# Shaping an antibody Fv against a plasmid stabilization protein

The target is a plasmid stabilization protein from Verrucomicrobiae, possibly a single domain of it.

Target sequence: MTYEFHPAAEQEYADAAHWYEDQVEGLGGRFAAAIGQAVMSILKEPGRFQHLGDGLRVFRLNRWPYKLYYGYDQGGSHIRIVCVMHQKRQPEYWMERLRR

The site spans the target's N-terminal strand and neighbouring helices. The binder is an antibody Fv.

Starting design: VH: QVQLQESGGDLVKPGGSLRLSCAASGFTFSDYWMNWVRQAPGKGLEWLSSISNDGDITNYADSVKGRFTISRDNAKNSLYLQMNSLRAEDTAVYYCARTYLEDDPWSPLGYWGQGTLVTVSS VL: QSALTQPPSASGSPGQSVTISCTGTSSDVGYSKWVSWYQQHPGKAPKLMIYEVSKRPSGVPDRFSGSKSGNTASLTVSGLQAEDEADYFCSSVLVSLRTVFGGGTKLTVL

This is the structural model for those sequences.
């Protein structure tokens, strides 16, 4: 099974962590660690989290207002993180990433 | 003590194939993620691929994706790199490396073999 | 895929302190704890010197220290000795599980 992180999602992660670090010293590092733990949970049990249809799934961070959207088909061989999204946003802006 | 020994480096023509092996000893091989890293002559380090301790998760650098395949055999304490469609820019010393921390894909590379030379030339 | 920027060379006299910088982006060095440093002598494999920004593996002397500020990580070698003459590479592990390396710094002991 292979694992990828869409370049735009990687930038969203970086932007969010930078924003948190600007608010409180060390807070960006805590956000980054939370994203790392979410990725580990997805890699260990990719079929466990909410299925949104067409192999799209979502992981909701417990203590952060963020979601990870990822592609994984049941019995599939590939996991791709497509968005690191603030919970107040709407998903339409990243839907084109699913076609790549 | 942790030991890693690469083998299989050779002179090959462009378009050719090679299979590299890495024999591991001195630790529980199945507890660690394994990696391949290369270094072109006189150049820096380039990470190529990683594989989880059970072999279920693999990752590749864009430069080798689709051409190289990482695999492991935990019963034989061995790591492999199948290299296809070789190019002149693949000329390098190839290292196998074990993570410092067990079962941690973000761990740095704590132990390295001495490398095996692959030369791709007409 | 980010390239980490290091100066191509650094130098110091025995007993001095030398600091080598490693500049990345907010997506690699900026606030990730997954930053490490490797030492490589000519003809040898790399050796892990620092991990998680500032931690030393067993057997690495405490005159090697690491730190980070913003998007720049630093390796400091104090009490410089002749055997410290080597290439030094920084690295970071991305959230995509890809490892990126700096271009390397050749440290010369004068």
């Amino acid at each position: 099974m292979t694992y990828e992180f869409h370049p735009a999602a990687e930038q969203e992660y970086a932007d969010a962590a930078h924003w948190y670090e600007d608010q409180v010293e060390g807070l960006g590092g805590r956000f980054a660690a939370a994203i790392g733990q979410a990725v580990m949970s997805i890699l260990k049990e990719p079929g466990r989290f909410q299925h949104l249809g067409d192999g799209l799934r979502v992981f909701r961070l417990n203590r952060w207002p963020y979601k990870l959207y990822y592609g994984y088909d049941q019995g599939g061989s590939h996991i791709r993180i497509v968005c690191v999204m603030h919970q107040k946003r709407q998903p339409e802006y990243w839907m084109e990433r699913l076609r790549r | 003590q942790v030991q890693l020994q690469e083998s299989g480096g050779d002179l090959v023509k462009p378009g050719g194939s090679l299979r590299l092996s890495c024999a591991a000893s001195g630790f529980t091989f199945s507890d660690y993620w394994m990696n391949w890293v290369r270094q072109a002559p006189g150049k820096g380090l380039e990470w190529l691929s990683s594989i989880s301790n059970d072999g279920d998760i693999t990752n590749y650098a864009d430069s080798v994706k689709g051409r190289f395949t990482i695999s492991r055999d935990n019963a034989k304490n061995s790591l492999y790199l199948q290299m296809n469609s070789l190019r002149a820019e693949d000329t390098a010393v190839y290292y196998c490396a074990r993570t410092y921390l067990e079962d941690d894909p973000w761990s740095p590379l704590g132990y390295w073999g001495q490398g095996t030379l692959v030369t791709v030339s007409s | 895929q980010s390239a980490l920027t290091q100066p191509p060379s650094a130098s110091g006299s025995p007993g001095q302190s030398v600091t080598i910088s490693c500049t990345g982006t907010s997506s690699d060095v900026g606030y990730s704890k997954w930053v490490s440093w490797y030492q490589q002598h000519p003809g040898k494999a790399p050796k892990l010197m620092i991990y998680e920004v500032s931690k030393r593996p067993s057997g690495v002397p405490d005159r090697f220290s690491g730190s980070k500020s913003g998007n720049t990580a630093s390796l400091t070698v104090s009490g410089l000795q002749a055997e410290d003459e080597a290439d030094y590479f920084c690295s970071s592990v991305l959230v995509s599980l890809r490892t990126v390396f700096g271009g390397g710094t050749k440290l010369t002991v004068l």

Binder residues carry H: for the heavy chain or L: for the light, and target residues have no prefix. Numbering runs sequentially along each chain rather than following an antibody scheme. Every structure and outcome here is a computer prediction, with nothing measured.

## H:p.Asn59Asp / L:p.Leu97Glu

What happens when acids replace H:Asn59 in CDR-H2, which grazes Tyr3, and L:Leu97 in CDR-L3, which rests against it?

The candidate scores far below the starting design and cannot be placed reliably on the target. Burying charge beside an aromatic ring is probably costly, though either substitution could be responsible.

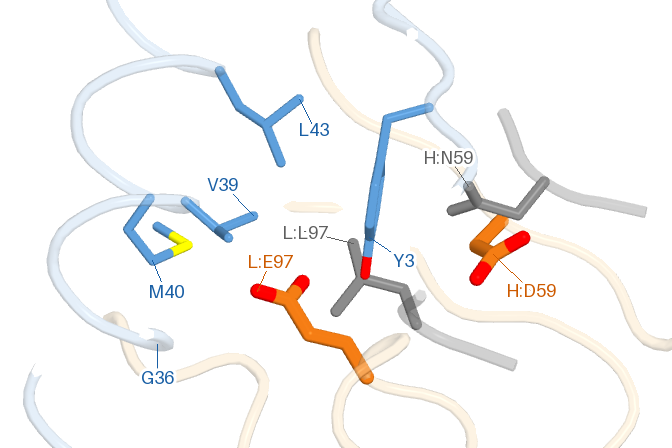
L:p.Leu97Glu / H:p.Asn59Asp with Tyr3, Val39 and Met40, showing old side chains in gray, new ones in orange and target residues in blue. Each close-up shows one of several predicted models, with close polar atoms joined by dashes; the text counts only contacts that most of the models share.

## L:p.Tyr31Phe / L:p.Val95Thr

L:Tyr31 in CDR-L1 touches Ala17, His18 and Gly28. L:Val95 in CDR-L3 lies against Phe5, Glu10 and Tyr13, its backbone hydrogen-bonded to Tyr3. What if the first loses a hydroxyl and the second gains one?

This pair scores below the start, with no dependable binding geometry. The tyrosine hydroxyl may be useful, or threonine may be too polar for its aromatic neighbours.

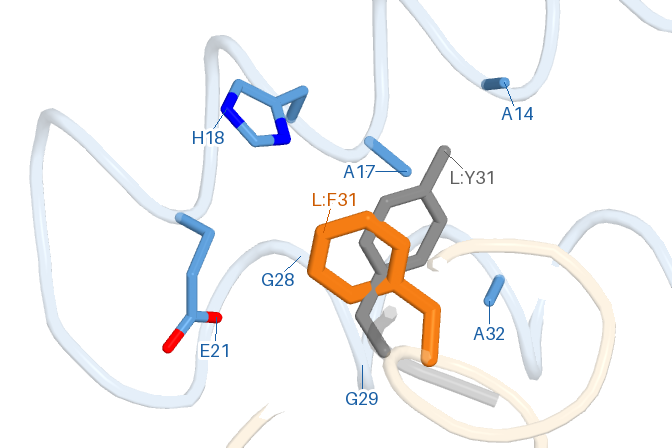
L:p.Tyr31Phe with Ala17, His18 and Gly28.

## L:p.Ser26Thr / L:p.Tyr31Trp

How does CDR-L1 respond to larger residues at L:Ser26, which skims Ala14, and L:Tyr31, which meets Ala17, His18 and Gly28?

The candidate scores about level with the start, which remains the running best. L:Thr26 stays peripheral, and L:Trp31 keeps Ala17 and His18 but loses Gly28. Another aromatic ring with a hydrogen-bond donor seems tolerable in this setting.

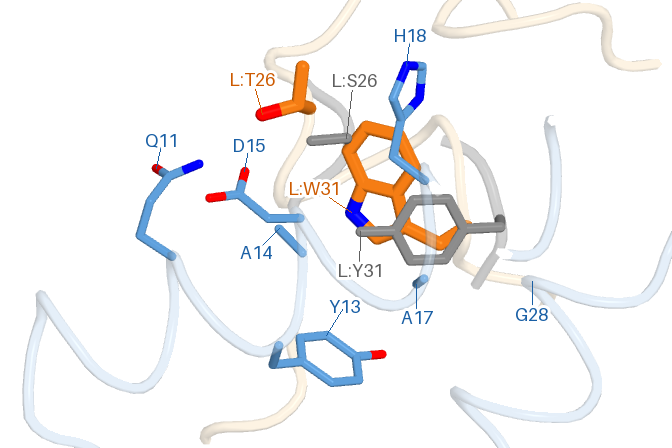
L:p.Tyr31Trp / L:p.Ser26Thr with Ala14, Ala17 and His18.

## L:p.Leu94Thr / L:p.Val95Pro

In CDR-L3, L:Leu94 hardly reaches Glu10, while L:Val95 contacts Tyr3, Phe5, Glu10 and Tyr13. What do threonine and proline do here?

They score above the start, and both enter the running best. Their own contacts are unchanged, but L:Ser96 gains a hydrogen bond to the Phe5 backbone. L:Tyr31 moves from Ala17 and His18 to Tyr13, and framework residue H:Lys65 loses its salt bridge to Glu4. Proline may stiffen the loop in a useful shape while staying nonpolar, though its effect cannot be separated from threonine's.

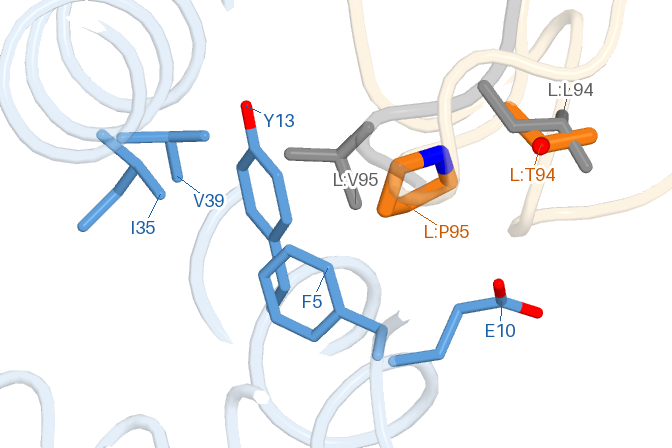
L:p.Val95Pro / L:p.Leu94Thr with Phe5, Glu10 and Tyr13.

## L:p.Tyr31Val

With L:Tyr31 now against Tyr13 and Ala14, what does a small branched side chain do in its place?

Valine scores below the running best. It reaches Tyr13, Ala17 and His18, yet probably offers these helical residues less surface than a ring, and its side chain cannot hydrogen-bond.

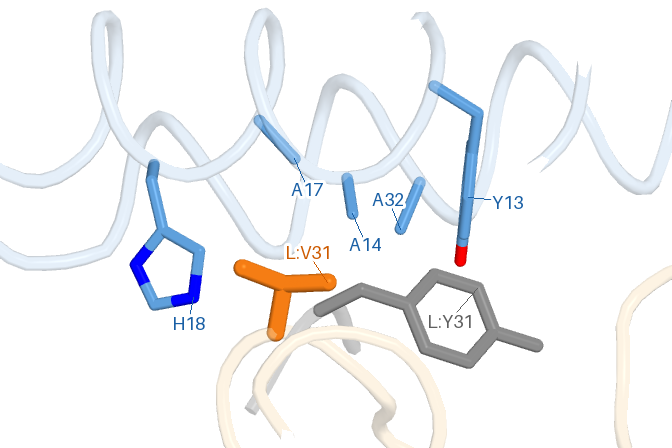
L:p.Tyr31Val with Tyr13, Ala17 and His18.

## H:p.Thr58Gln / H:p.Pro105Ala

H:Thr58 in CDR-H2 pairs backbone to backbone with Met1, and H:Pro105 in CDR-H3 leans on Met40. How do glutamine and alanine compare?

The candidate scores above the running best, so both are carried forward. H:Gln58 keeps the pairing and adds a side-chain hydrogen bond to the Met1 backbone, while H:Ala105 still meets Met40. H:Trp106 gains a hydrogen bond to the Gly36 backbone, and L:Tyr31 leaves Tyr13 and Ala14 to touch Ala17 and hydrogen-bond with His18. Glutamine's reach, a freer CDR-H3, or both may explain the gain.

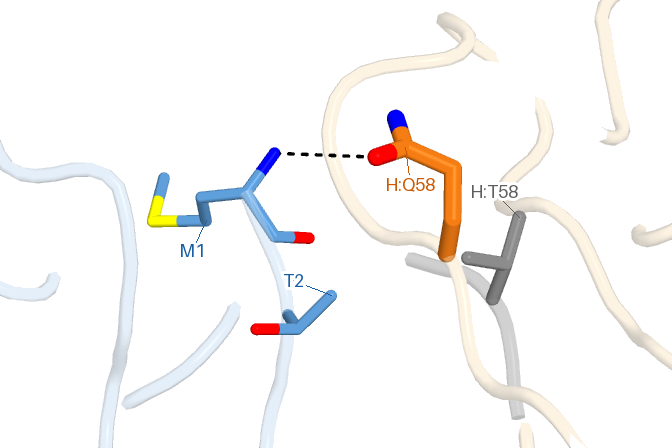
H:p.Thr58Gln with Met1 and Thr2.

## H:p.Asp56Trp / H:p.Asn59Ile

What if CDR-H2 turns hydrophobic at H:Asp56, whose backbone pairs with Met1, and at H:Asn59, on the fringe of Tyr3?

The result scores below the running best. H:Trp56 keeps the pairing and packs against Met1, H:Ile59 presses on Tyr3, and H:Gln58 pairs with the Tyr3 backbone. However, H:Asp103 loses its salt bridge to Lys44, H:Trp106 its bond to Gly36, and L:Pro95 its contact with Glu10. The local gains may come at the expense of fit elsewhere.

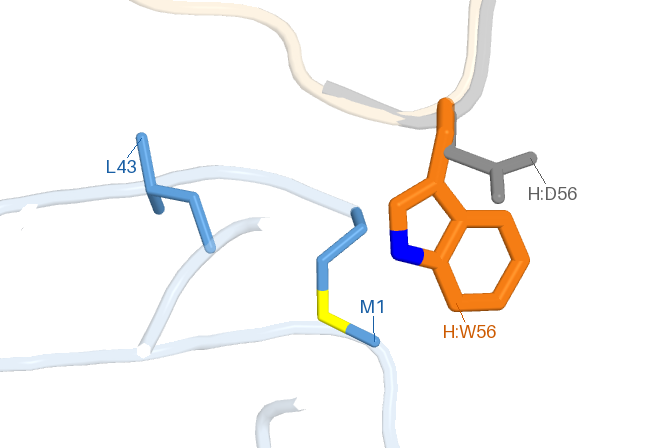
H:p.Asp56Trp with Met1 and Leu43.

## H:p.Asn59Met / H:p.Asp103Val

H:Asn59 brushes Tyr3, and H:Asp103 in CDR-H3 forms a salt bridge with Lys44. What follows when both become nonpolar?

The candidate roughly ties with the running best and is not kept. H:Met59 settles against Tyr3, while H:Val103 has no lasting contact. The binder shifts, gaining contacts along Thr2, Tyr3 and Glu4 but losing the H:Gln58 side-chain bond, the H:Trp106 bond and H:Ala105's contact with Met40. These changes plausibly cancel.

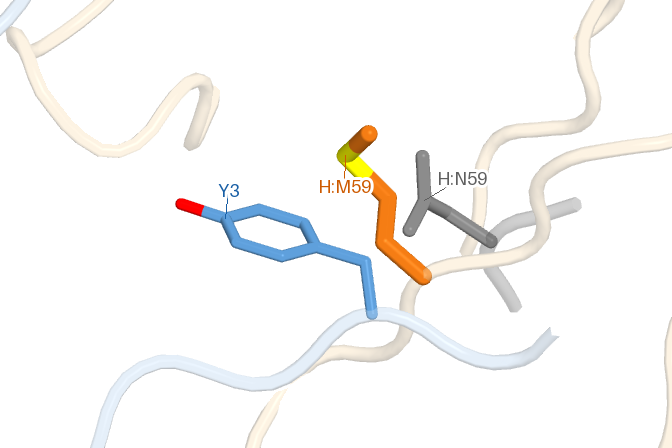
H:p.Asn59Met with Tyr3.

## H:p.Asp56Glu / L:p.Tyr31Phe

H:Asp56 pairs with the Met1 backbone, while L:Tyr31 sits among Ala17, His18, Glu21 and Gly28 and hydrogen-bonds to His18. What comes of lengthening the acid and removing the hydroxyl?

Together they score far below the running best, and no trustworthy complex emerges. Phenylalanine's inability to make that hydrogen bond is a plausible cause, but glutamate may contribute.

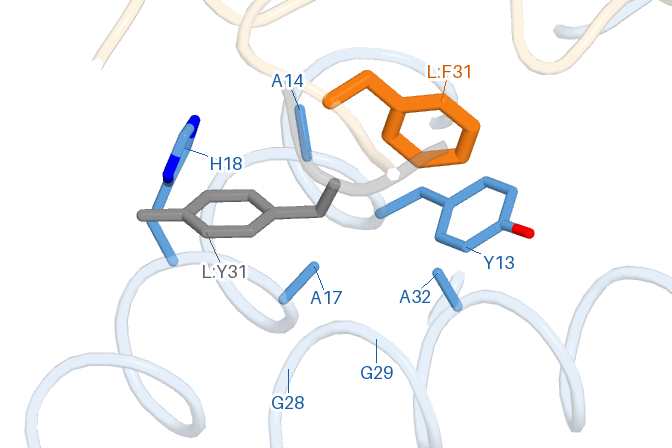
L:p.Tyr31Phe with Tyr13, Ala17, His18 and Gly28.

## H:p.Asp104Gly / L:p.Tyr31Asp

How does the design fare with glycine for H:Asp104, a CDR-H3 residue just reaching Met40, and aspartate for L:Tyr31, the ring bonded to His18?

It scores far below the running best. H:Gly104 makes no steady contact. L:Asp31 hydrogen-bonds to His18 and Gly29 but brings negative charge close to Glu21, and repulsion may outweigh those bonds. Glycine may also loosen CDR-H3, which loses its bonds to Lys44 and Gly36.

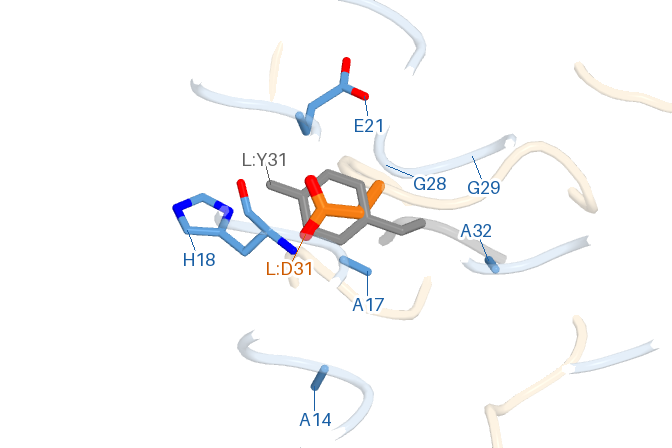
L:p.Tyr31Asp with His18, Glu21 and Gly29.

## H:p.Ile57Leu / L:p.Ser96Thr

H:Ile57 in CDR-H2 lies against Met1, and L:Ser96 in CDR-L3 hydrogen-bonds to the Phe5 backbone. What if each becomes a close chemical relative?

The pair scores far below the running best. Its placement is too uncertain for contacts to explain why. Both substitutions change branching next to the backbone, which might disturb the fit along the target's strand.

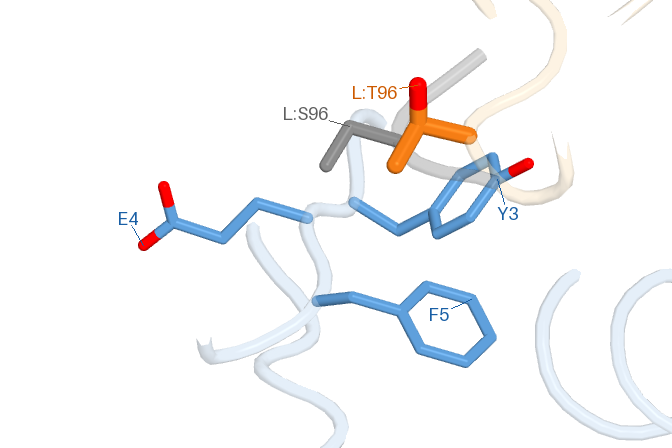
L:p.Ser96Thr with Tyr3, Glu4 and Phe5.

## H:p.Trp106Phe

H:Trp106 in CDR-H3 covers Gly36, Val39 and Met40 and hydrogen-bonds to the Gly36 backbone. How does phenylalanine compare?

The smaller ring scores below the running best. It touches the same residues without the hydrogen bond, and CDR-L3 rearranges, losing L:Ser96's bond to Phe5. Tryptophan probably fills the space over Gly36 better. Its hydrogen bond may help too, although an earlier candidate loses that bond at no net cost.

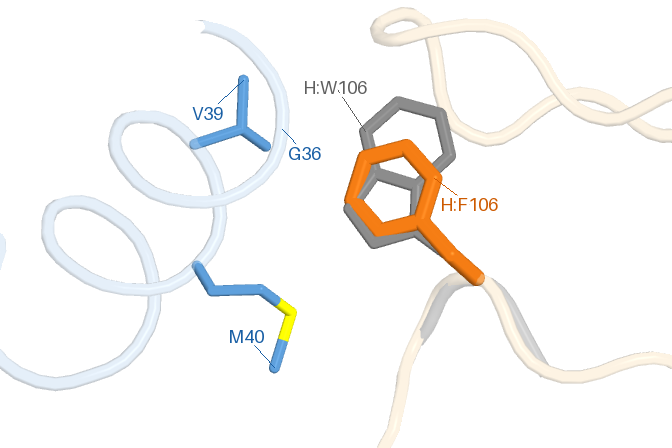
H:p.Trp106Phe with Gly36, Val39 and Met40.

## H:p.Ala105Pro / L:p.Tyr31Phe

What happens if H:Ala105, beside Met40, returns to proline while L:Tyr31, bonded to His18, becomes phenylalanine?

This candidate scores far below the running best. Both positions keep their packing partners, but the His18 hydrogen bond disappears. So do CDR-H3's bonds to Lys44 and Gly36, and L:Trp34's contact with Gly36. The missing hydroxyl and a stiffer loop could each contribute.

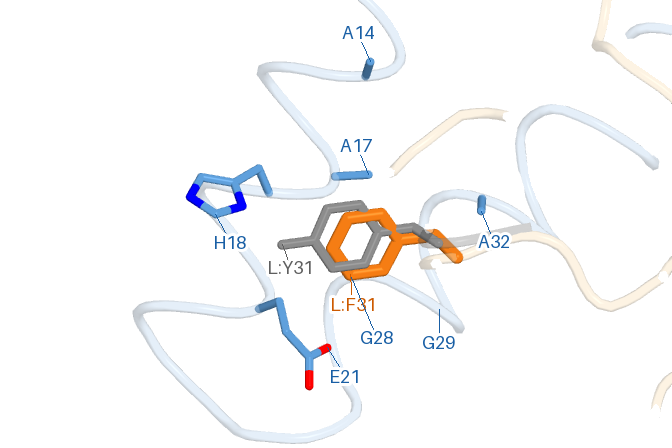
L:p.Tyr31Phe with Ala17, His18, Glu21 and Gly28.

## L:p.Ser96Phe

L:Ser96 hydrogen-bonds to the Phe5 backbone. What does a large nonpolar ring do in its place?

Phenylalanine scores above the running best and is kept. It contacts Phe5, Ala9, Glu10, Tyr13, Ile35, Val39, Ile81 and Val84, and its backbone hydrogen-bonds to Tyr3. L:Thr94 now bonds to Glu10, and H:Gln58 pairs with the Tyr3 backbone. Filling this largely hydrophobic pocket between strands and helices likely outweighs losing the serine's bond, some Met1 contacts and the Lys44 salt bridge.

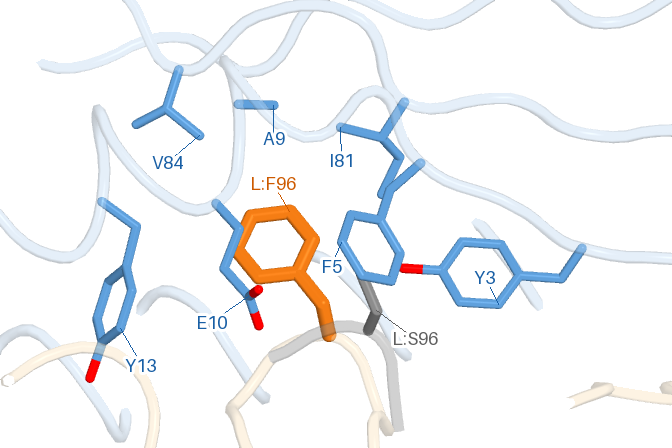
L:p.Ser96Phe with Phe5, Tyr13, Ile81 and Val84, the old binder overlaid on the new pose.

## L:p.Tyr31Trp / L:p.Arg98Gln

L:Tyr31 bonds to His18 amid Ala17, Glu21 and Gly28, while L:Arg98 in CDR-L3 rests on Phe5 and forms a salt bridge with Glu10. What do tryptophan and glutamine bring?

They score far below the running best, leaving the binding geometry unresolved. Since tryptophan appears tolerated in an earlier candidate, losing arginine's charge is the likelier cause, though the surroundings of L:Tyr31 have changed since then.

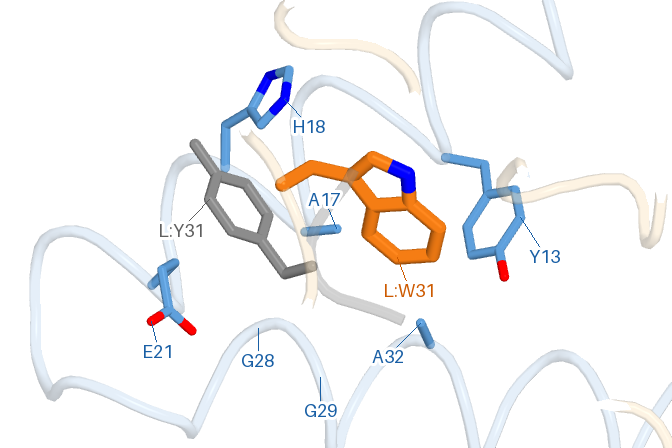
L:p.Tyr31Trp with Ala17, His18 and Glu21.

## What does this target want from a binder?

The overall best carries H:p.Thr58Gln / H:p.Pro105Ala / L:p.Leu94Thr / L:p.Val95Pro / L:p.Ser96Phe. It scores far above the start, and its interface is confidently predicted.

Final design: VH: QVQLQESGGDLVKPGGSLRLSCAASGFTFSDYWMNWVRQAPGKGLEWLSSISNDGDIQNYADSVKGRFTISRDNAKNSLYLQMNSLRAEDTAVYYCARTYLEDDAWSPLGYWGQGTLVTVSS VL: QSALTQPPSASGSPGQSVTISCTGTSSDVGYSKWVSWYQQHPGKAPKLMIYEVSKRPSGVPDRFSGSKSGNTASLTVSGLQAEDEADYFCSSVTPFLRTVFGGGTKLTVL

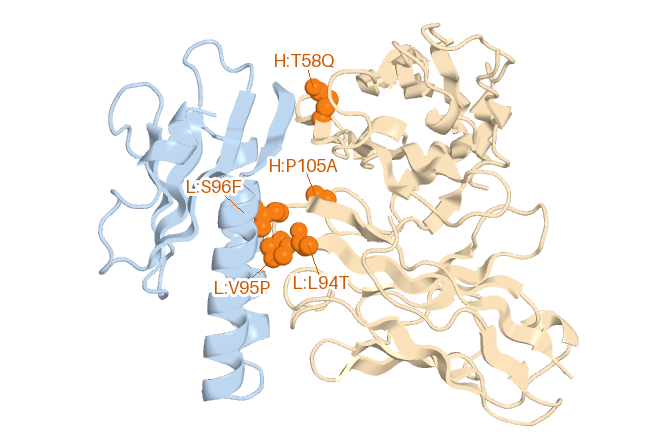
The whole final complex, with the target pale blue, the binder pale orange and side chains that differ from the start as orange spheres.

The predictions favor aromatic anchors: L:Phe96 in the hydrophobic pocket, H:Trp106 over Gly36 and Met40, and L:Tyr31 combining a ring with a hydrogen bond to His18. Each is supported by a substitution tested alone.

Around them, the favored design pairs the backbones of H:Asp56 and H:Gln58 with the N-terminal strand, sets nonpolar L:Leu97 against Tyr3 and L:Pro95 against Tyr13, Ala32 and Ile35, and meets Glu10 with polar L:Thr94 and positive L:Arg98. Evidence for these residues, and for H:Ala105, comes only from paired substitutions. The Lys44 salt bridge appears dispensable.

The predictions disfavor shrinking H:Trp106 or L:Tyr31. With less certainty, they also argue against removing the L:Tyr31 hydroxyl, placing acids beside Tyr3 or Glu21, and neutralizing L:Arg98.